A binder for this site on the DUF7344 domain-containing protein of Natronolimnobius baerhuensis had to fit a largely helical surface crowded with arginine, lysine and histidine, with a glutamate and a few hydrophobic side chains among them. Polar groups like these give up water when buried, and generally need a well-placed partner in return.

The target sequence: MTEVDTVDMVFEALADHRRRELCAYLASKSDTVEITAILSHFEQRQSTTPDGGHPRARFKIELHHVHLPLLDDADIVEYTPQSKQISPDRHFDVAEALLETTTEQELIAR

The starting minibinder, 71 residues long: SLYERFRRFFEENLPPEEREEFRLGSPRERAELLERMAEEALRELGIESSEETYDIAADAAEEVLEELLAQ

Structure prediction before any mutation:
């Protein structure tokens, strides 16, 4: 019930490259971050944003409604929508372990 | 304020279909609805589209929808 169910839940929550990158970013900070820091991180990693696309504002909507709730439901992060703060939660170390494997594969596939 | 202009637009122009779409929608469907509402408000009010105006419009749309669902 415990370890196997946890790994499955974390795998499912990490089935999107943006959620994996978000977790990698959190790992680099070792503390609570605000949603604006995440938005700035993703902006810097994307090249130039085409005019009329609104990628920052669209990603903010997706973070708030899709990505952060999925990570929170898996206990990978604690997301406080009112304060817009995100911090690692009790399954974050499981996510980190899976990220090491996934990141290595993404580098090889390049 | 620009935020108040968007709120008034949504309060006056929110079709019942969109309220039901938000209420019944998956997380992704809710996100997509908010994007469409922001685009519509910018177009209908003749406001120049930018990261800031789009963000304000989407925030206003979400607040109006959440207030209606809390009733």
């Amino acid at each position: 019930m415990t370890e196997v169910d946890t790994v499955d839940m974390v795998f499912e929550a990490l089935a999107d490259h943006r959620r994996r990158e978000l977790c990698a970013y959190l790992a680099s900070k070792s503390d609570t971050v605000e949603i604006t820091a995440i938005l700035s991180h993703f902006e810097q990693r994307q090249s130039t944003t085409p005019d009329g696309g609104h990628p920052r504002a669209r990603f903010k909507i997706e973070l708030h409604h899709v990505h952060l709730p999925l990570l929170d439901d898996a206990d990978i992060v604690e997301y406080t929508p009112q304060s817009k703060q995100i911090s690692p939660d009790r399954h974050f170390d499981v996510a980190e372990a899976l990220l090491e494997t996934t990141t290595e594969q993404e580098l090889i596939a390049r | 304020s620009l935020y108040e202009r968007f709120r008034r637009f949504f309060e006056e122009n929110l079709p019942p279909e969109e309220r039901e779409e938000f209420r019944l929608g998956s997380p992704r469907e809710r996100a997509e609805l908010l994007e469409r509402m922001a685009e519509e408000a910018l177009r209908e009010l003749g406001i120049e589209s930018s990261e800031e105006t789009y963000d304000i419009a989407a925030d206003a749309a979400e607040e109006v929808l959440e207030e209606l669902l809390a009733q």

All structures and effects described here were predictions from a structural model, plausible but never verified by experiment. Each mutant carried one substitution in the binder and was compared with the parent sequence, meaning the best design up to that point.

According to the prediction, Tyr54Phe made the binder no better or worse at holding the target. Tyrosine, in the binder's fourth helix, lay against the target's His54, Ala57 and Arg58, and phenylalanine did the same. The hydroxyl therefore seemed dispensable, and the parent was kept.

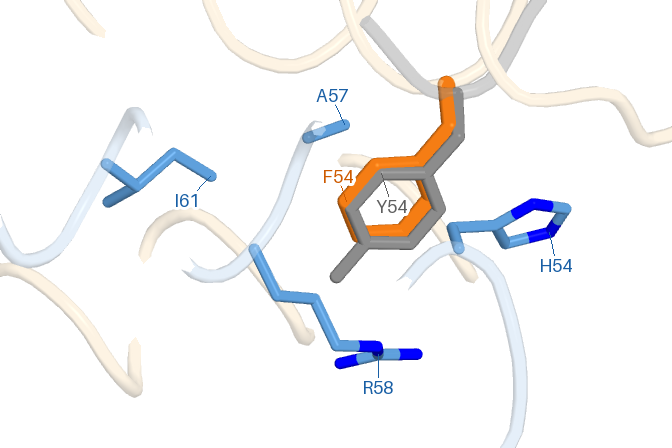
Tyr54Phe beside the target's His54, Ala57, Arg58 and Ile61, with the old side chain gray, the new one orange and target residues blue. Each close-up shows one of several predicted models, with close polar atoms joined by dashes; the text follows the consensus of the predictions, so the two can differ.

Tyr54Asp, compared with the parent sequence, was predicted to reduce affinity sharply. The mutant could not be placed reliably on the target. An acid near an arginine might look attractive, but short, charged aspartate probably could not cover the surface that the ring had covered.

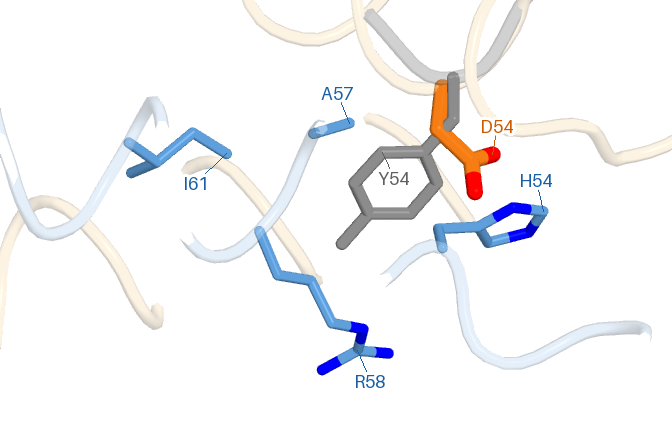
Tyr54Asp laid onto the parent's pose, with the target's His54, Ala57, Arg58 and Ile61.

Glu51Leu was a probable impairment, and a large one. The glutamate, also in the fourth helix, rested on the target's His54 and Arg56 and hydrogen-bonded to the backbone of Arg56 and Ala57. Leucine has no side-chain atoms able to make such bonds, which may explain why no dependable binding arrangement emerged.

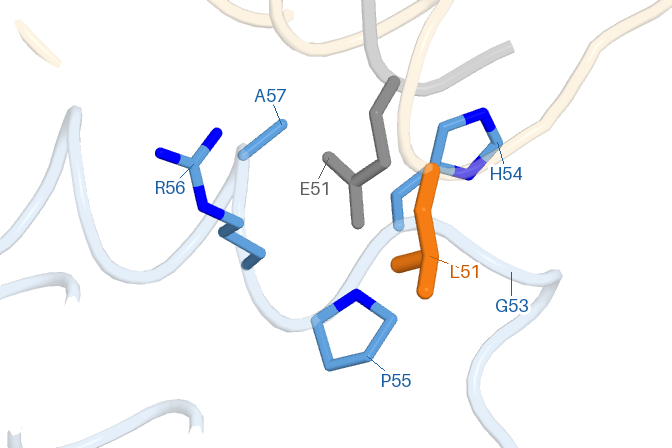
Glu51Leu with the target's Gly53, His54, Pro55, Arg56 and Ala57.

With Glu35Gln, modelled binding came out stronger than for the parent. In the binder's third helix, the glutamate had formed a salt bridge with the target's Arg58 but also sat near the like charge of the target's Glu62. Glutamine still lay along Arg58, hydrogen-bonded to its backbone and reached Ile61. The neutral amide apparently gained more from these contacts and from relieved repulsion than it lost with the salt bridge. This mutant became the parent sequence.

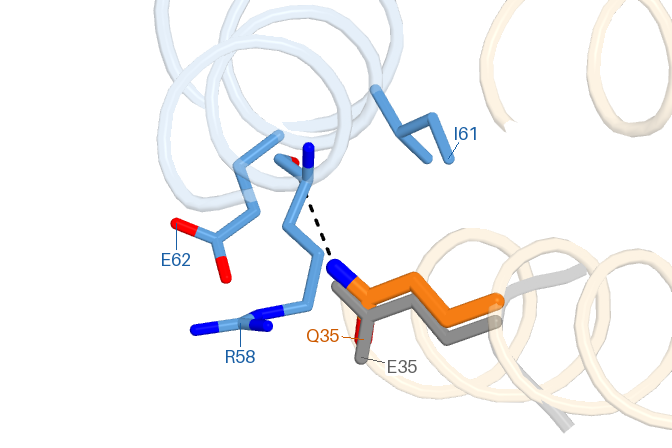
Glu35Gln with the target's Arg58, Ile61 and Glu62.

For Glu51Ala, the computed verdict was a greatly impaired binder. Alanine only grazed the target's His54 and Ala57, and the backbone hydrogen bonds disappeared. The salt bridge from the binder's Asp59 to the target's Lys60 also went, suggesting that position 51 helped to seat the rest of its helix.

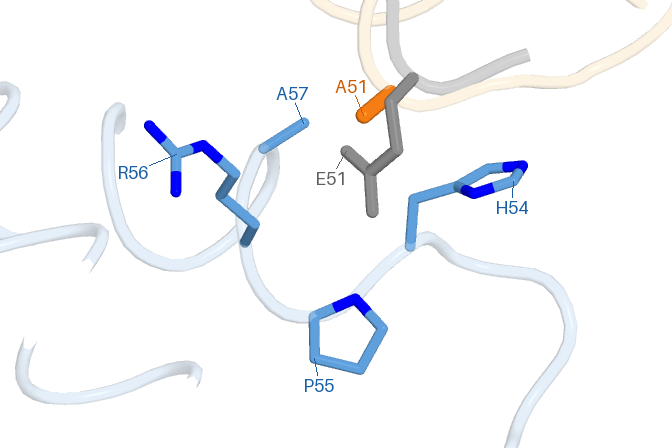
Glu51Ala with the target's His54, Pro55, Arg56 and Ala57.

The prediction was that Glu62Asp made the binder better at holding the target. The binder's glutamate, farther along the fourth helix, had hydrogen-bonded to the target's His64 and His65 and leaned on His65. Aspartate kept only the bond to His65, so the contacts did not explain the gain, although a shorter side chain generally loses less freedom on binding. The substitution joined Glu35Gln in the parent sequence.

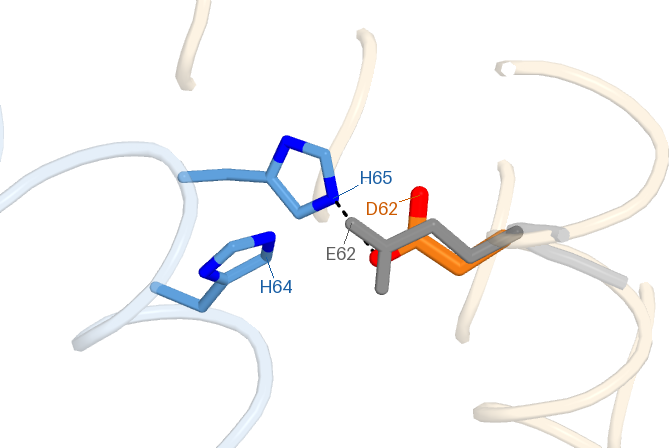
Glu62Asp with the target's His64 and His65.

Relative to this new parent, Glu39Asp was expected to preserve affinity. Glu39, in the binder's third helix, formed a salt bridge with the target's Arg58, whereas aspartate merely brushed His54 and Arg58. The binder's Arg28 meanwhile settled against the target's Glu62. Either the bridge mattered little or the new contact offset its loss, and the parent stood.

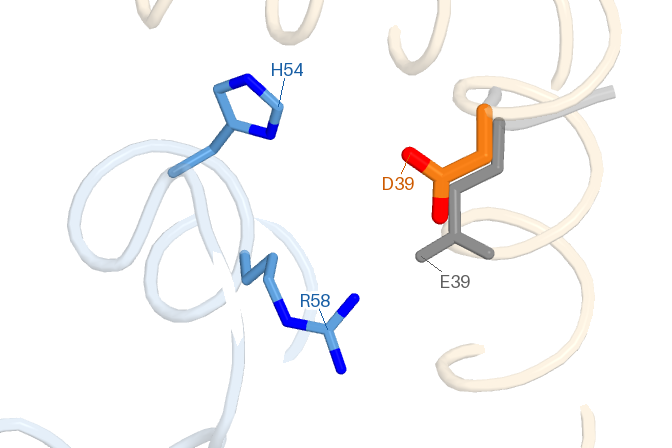
Glu39Asp with the target's His54 and Arg58.

Glu51Arg amounted to a probable severe impairment. Arginine found a salt bridge with the target's Glu43 and still touched Arg56, but it put a positive charge beside that residue and lost the backbone hydrogen bonds. The new ion pair seemed a poor exchange.

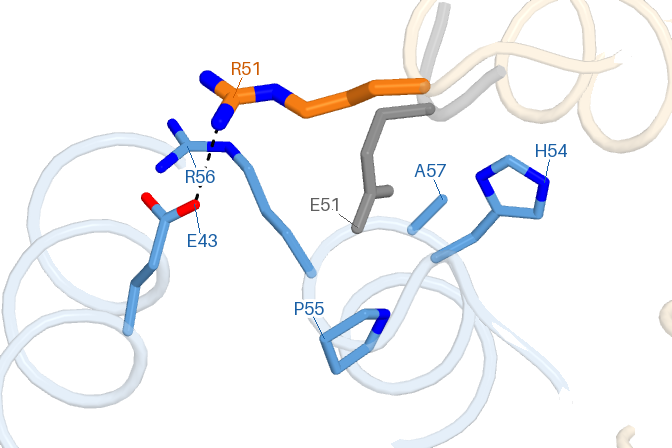
Glu51Arg with the target's Glu43, His54, Pro55, Arg56 and Ala57.

With Tyr54Phe, now in the Glu35Gln/Glu62Asp background, predicted binding came out about equal to the parent's. Here tyrosine also hydrogen-bonded to the target's Arg58. Phenylalanine gave that up, and the binder's Gln35 lost its bond to the Arg58 backbone, yet the ring still covered the target's His54, Ala57 and Arg58. That packing appeared to be what counted. Tyrosine was retained.

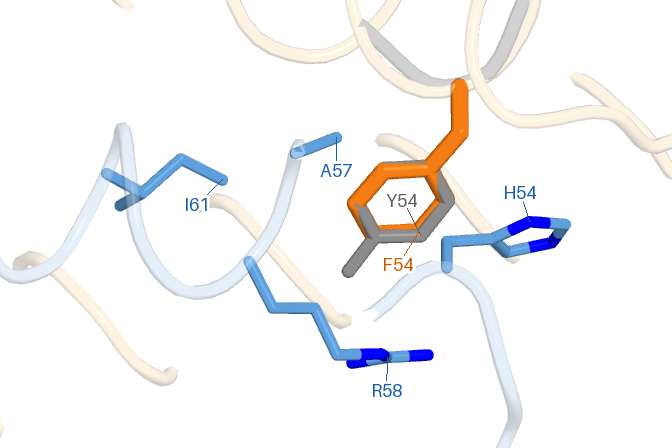
Tyr54Phe with the target's His54, Ala57, Arg58 and Ile61.

The model's verdict on Phe22Tyr was an equivalent binder. Phenylalanine, in the binder's second helix, rested against the target's His65, which tyrosine scarcely reached, while the binder's Gln35 gained a hydrogen bond to the target's Glu62. The shifts may have been minor or may have cancelled, and the substitution was not adopted.

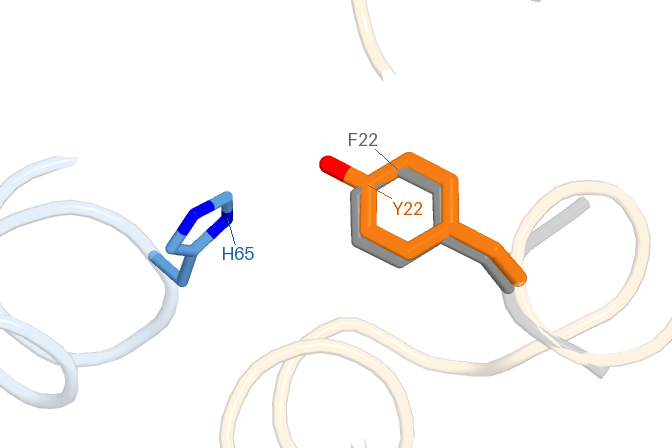
Phe22Tyr with the target's His65.

By the prediction, Gln35His made the binder worse at holding the target. In this parent, glutamine hydrogen-bonded to both the backbone and the side chain of the target's Arg58. Histidine kept the packing against Arg58 and Ile61 but lost those bonds, perhaps because a rigid ring could not place its polar atoms as the flexible amide did.

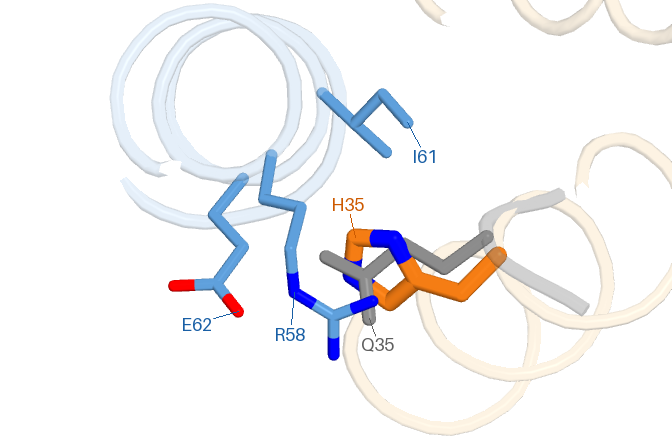
Gln35His with the target's Arg58, Ile61 and Glu62.

Glu51Leu, set against the current parent, was predicted to reduce affinity drastically. Once again the model found no trustworthy placement. The gains at binder positions 35 and 62 apparently could not replace the glutamate's hold on the backbone of the target's Arg56 and Ala57.

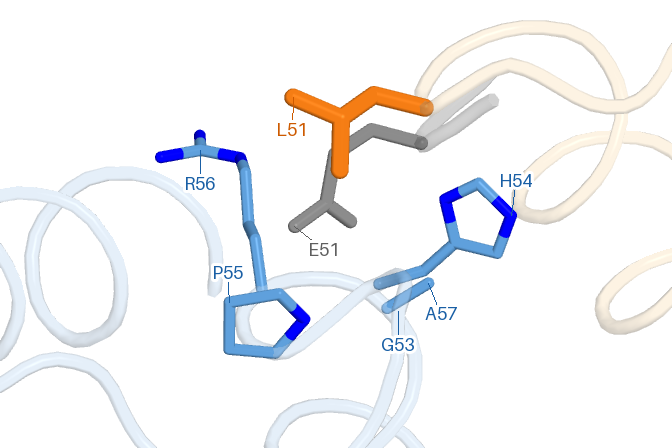
Glu51Leu with the target's Gly53, His54, Pro55, Arg56 and Ala57.

Ala31Met was a probable impairment of large size. Alanine, in the binder's third helix, made only glancing contact with the target's Ile61, His65 and Val66, which could have been mistaken for room to fill. Methionine did press against the target's Ile61 and Glu62, and the binder's Asp62 gained a hydrogen bond to the target's His64. However, the binder's Gln35 lost its packing and backbone bond with the target's Arg58, suggesting that the extra bulk had displaced more valuable contacts.

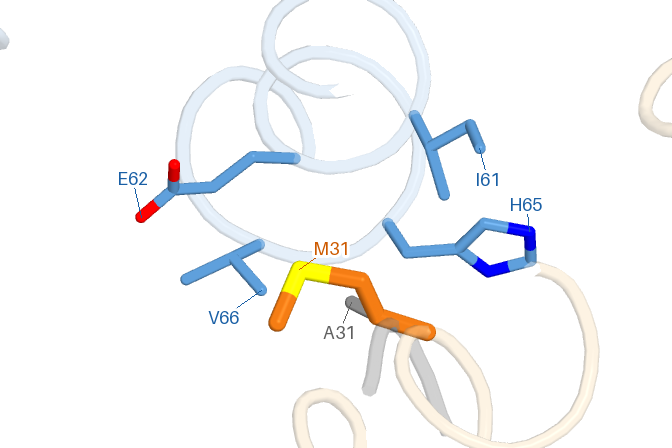
Ala31Met with the target's Ile61, Glu62, His65 and Val66.

With Glu51Met, computed binding came out far weaker than for the parent. Methionine reached the target's Arg56 but lost the contact with His54 and the backbone hydrogen bonds. The binder's Arg28 gained a contact with the target's Glu62, to little apparent benefit. Length and flexibility seemed no substitute for a carboxylate.

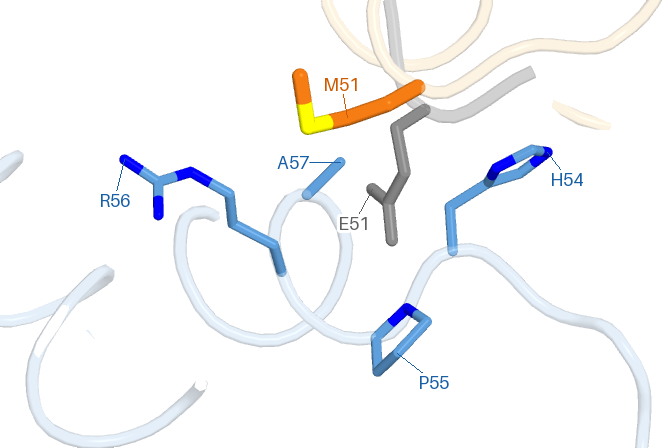
Glu51Met with the target's His54, Pro55, Arg56 and Ala57.

Tyr54Asp, made in the current parent, drew the predicted verdict of a badly impaired binder. This time it could be placed, but aspartate touched only the target's His54, leaving Ala57 and Arg58. The salt bridge from the binder's Glu39 to the target's Arg58 also broke, so the ring may have helped to position that arginine.

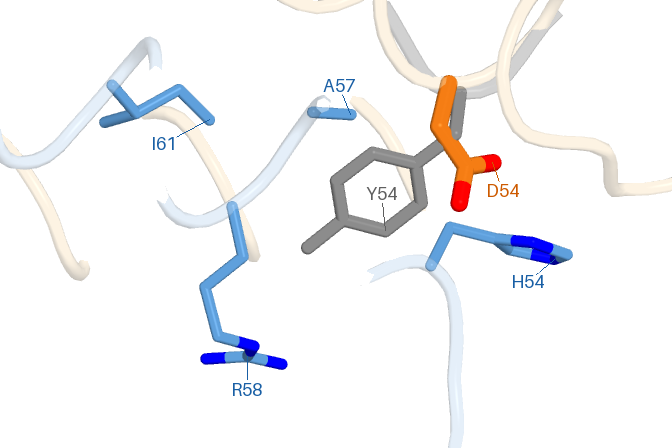
Tyr54Asp with the target's His54, Ala57, Arg58 and Ile61.

According to the model, Glu51Trp left the binder worse at holding the target. Tryptophan spread over the target's Leu39, Arg56, Ala57 and Lys60, and the binder's Gln35 gained a hydrogen bond to the target's Glu62. The backbone bonds from position 51 vanished, however, as did the bridge between the binder's Asp59 and the target's Lys60. Broad packing perhaps explained why the loss was milder than with the other replacements here.

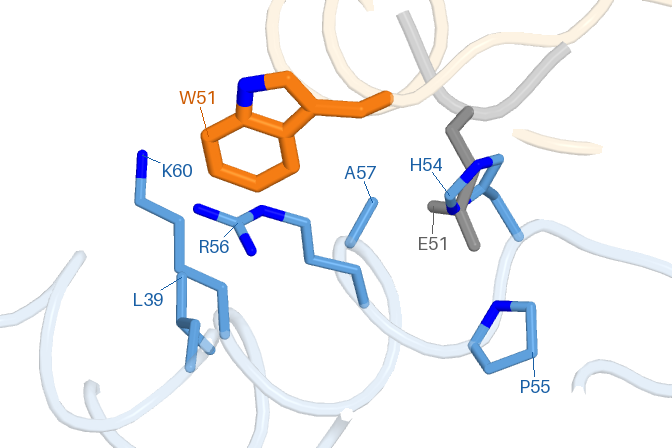
Glu51Trp with the target's Leu39, His54, Pro55, Arg56, Ala57 and Lys60.

Tyr54Lys, compared with the parent, was predicted to cut affinity steeply. No reliable complex emerged, so there were no new contacts to inspect. Lysine lacked the flat ring and would have brought a positive charge near the target's Arg58, and either could have contributed.

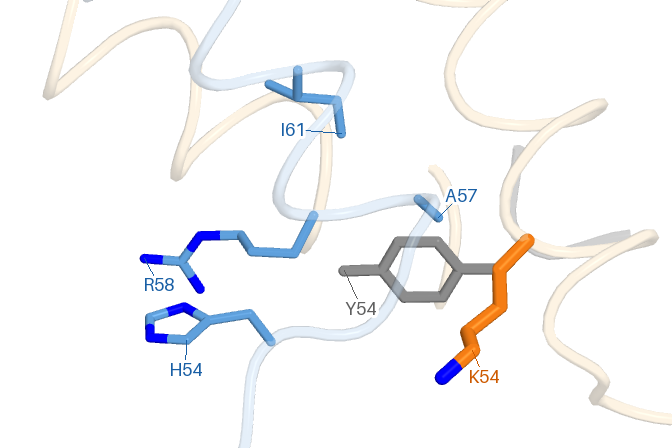
Tyr54Lys with the target's His54, Ala57, Arg58 and Ile61.

Tyr54Gln was a probable major impairment. Glutamine touched the target's His54 and Ala57 but not Arg58, which also lost its backbone bond with the binder's Gln35 and its salt bridge with the binder's Glu39. The binder's Pro27 left the target's Val66 as well. Since a neutral side chain fared as poorly as the charged ones, the missing ring was the likeliest common cause.

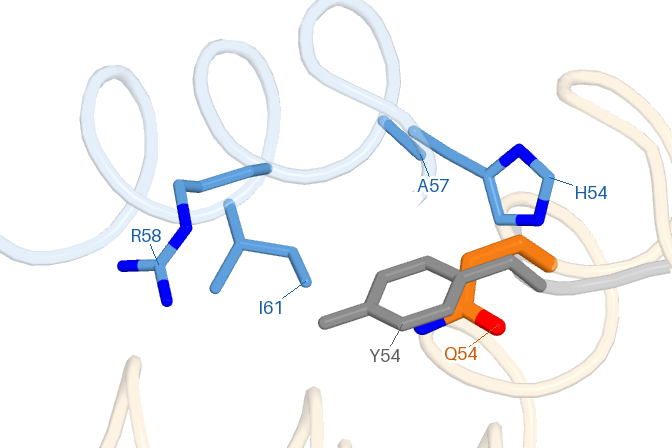
Tyr54Gln with the target's His54, Ala57, Arg58 and Ile61.

The best design was therefore Glu35Gln/Glu62Asp, with a confidently modelled interface and better predicted binding than the starting minibinder.

Its sequence: SLYERFRRFFEENLPPEEREEFRLGSPRERAELLQRMAEEALRELGIESSEETYDIAADAADEVLEELLAQ

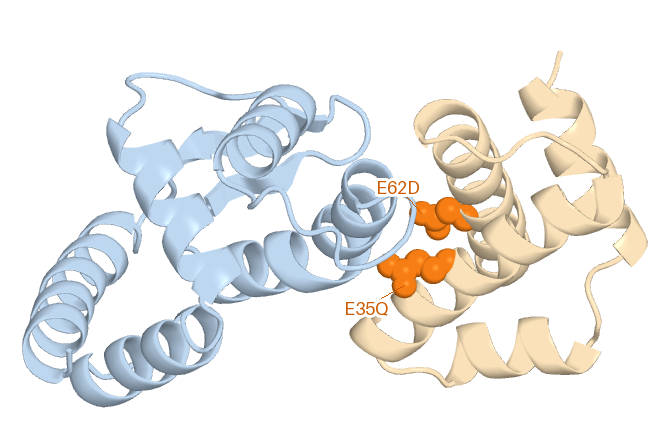
The whole final complex, with the target pale blue, the binder pale orange and the side chains of Glu35Gln/Glu62Asp as orange spheres.

Taken together, the predictions favored a binder anchored at positions 51 and 54. Position 51 called for glutamate, probably because its carboxylate could accept hydrogen bonds from the backbone of the target's Arg56 and Ala57, at the start of a helix. Position 54 called for an aromatic ring, tyrosine or phenylalanine, over the target's His54, Ala57 and Arg58. They also favored a neutral amide at position 35, between the target's Arg58 and Glu62, a short acid at position 62 facing the target's His65, and small alanine at position 31. Positions 22 and 39 tolerated conservative changes. The binder's Leu34 and Ala58 packed against the target's Ile61, and its Asp55 and Asp59 paired with the target's Lys60, though none of these was varied. The predictions argued against hydrophobic or positive side chains at 51, charged or polar replacements for the ring at 54, glutamate or histidine at 35, and added bulk at 31.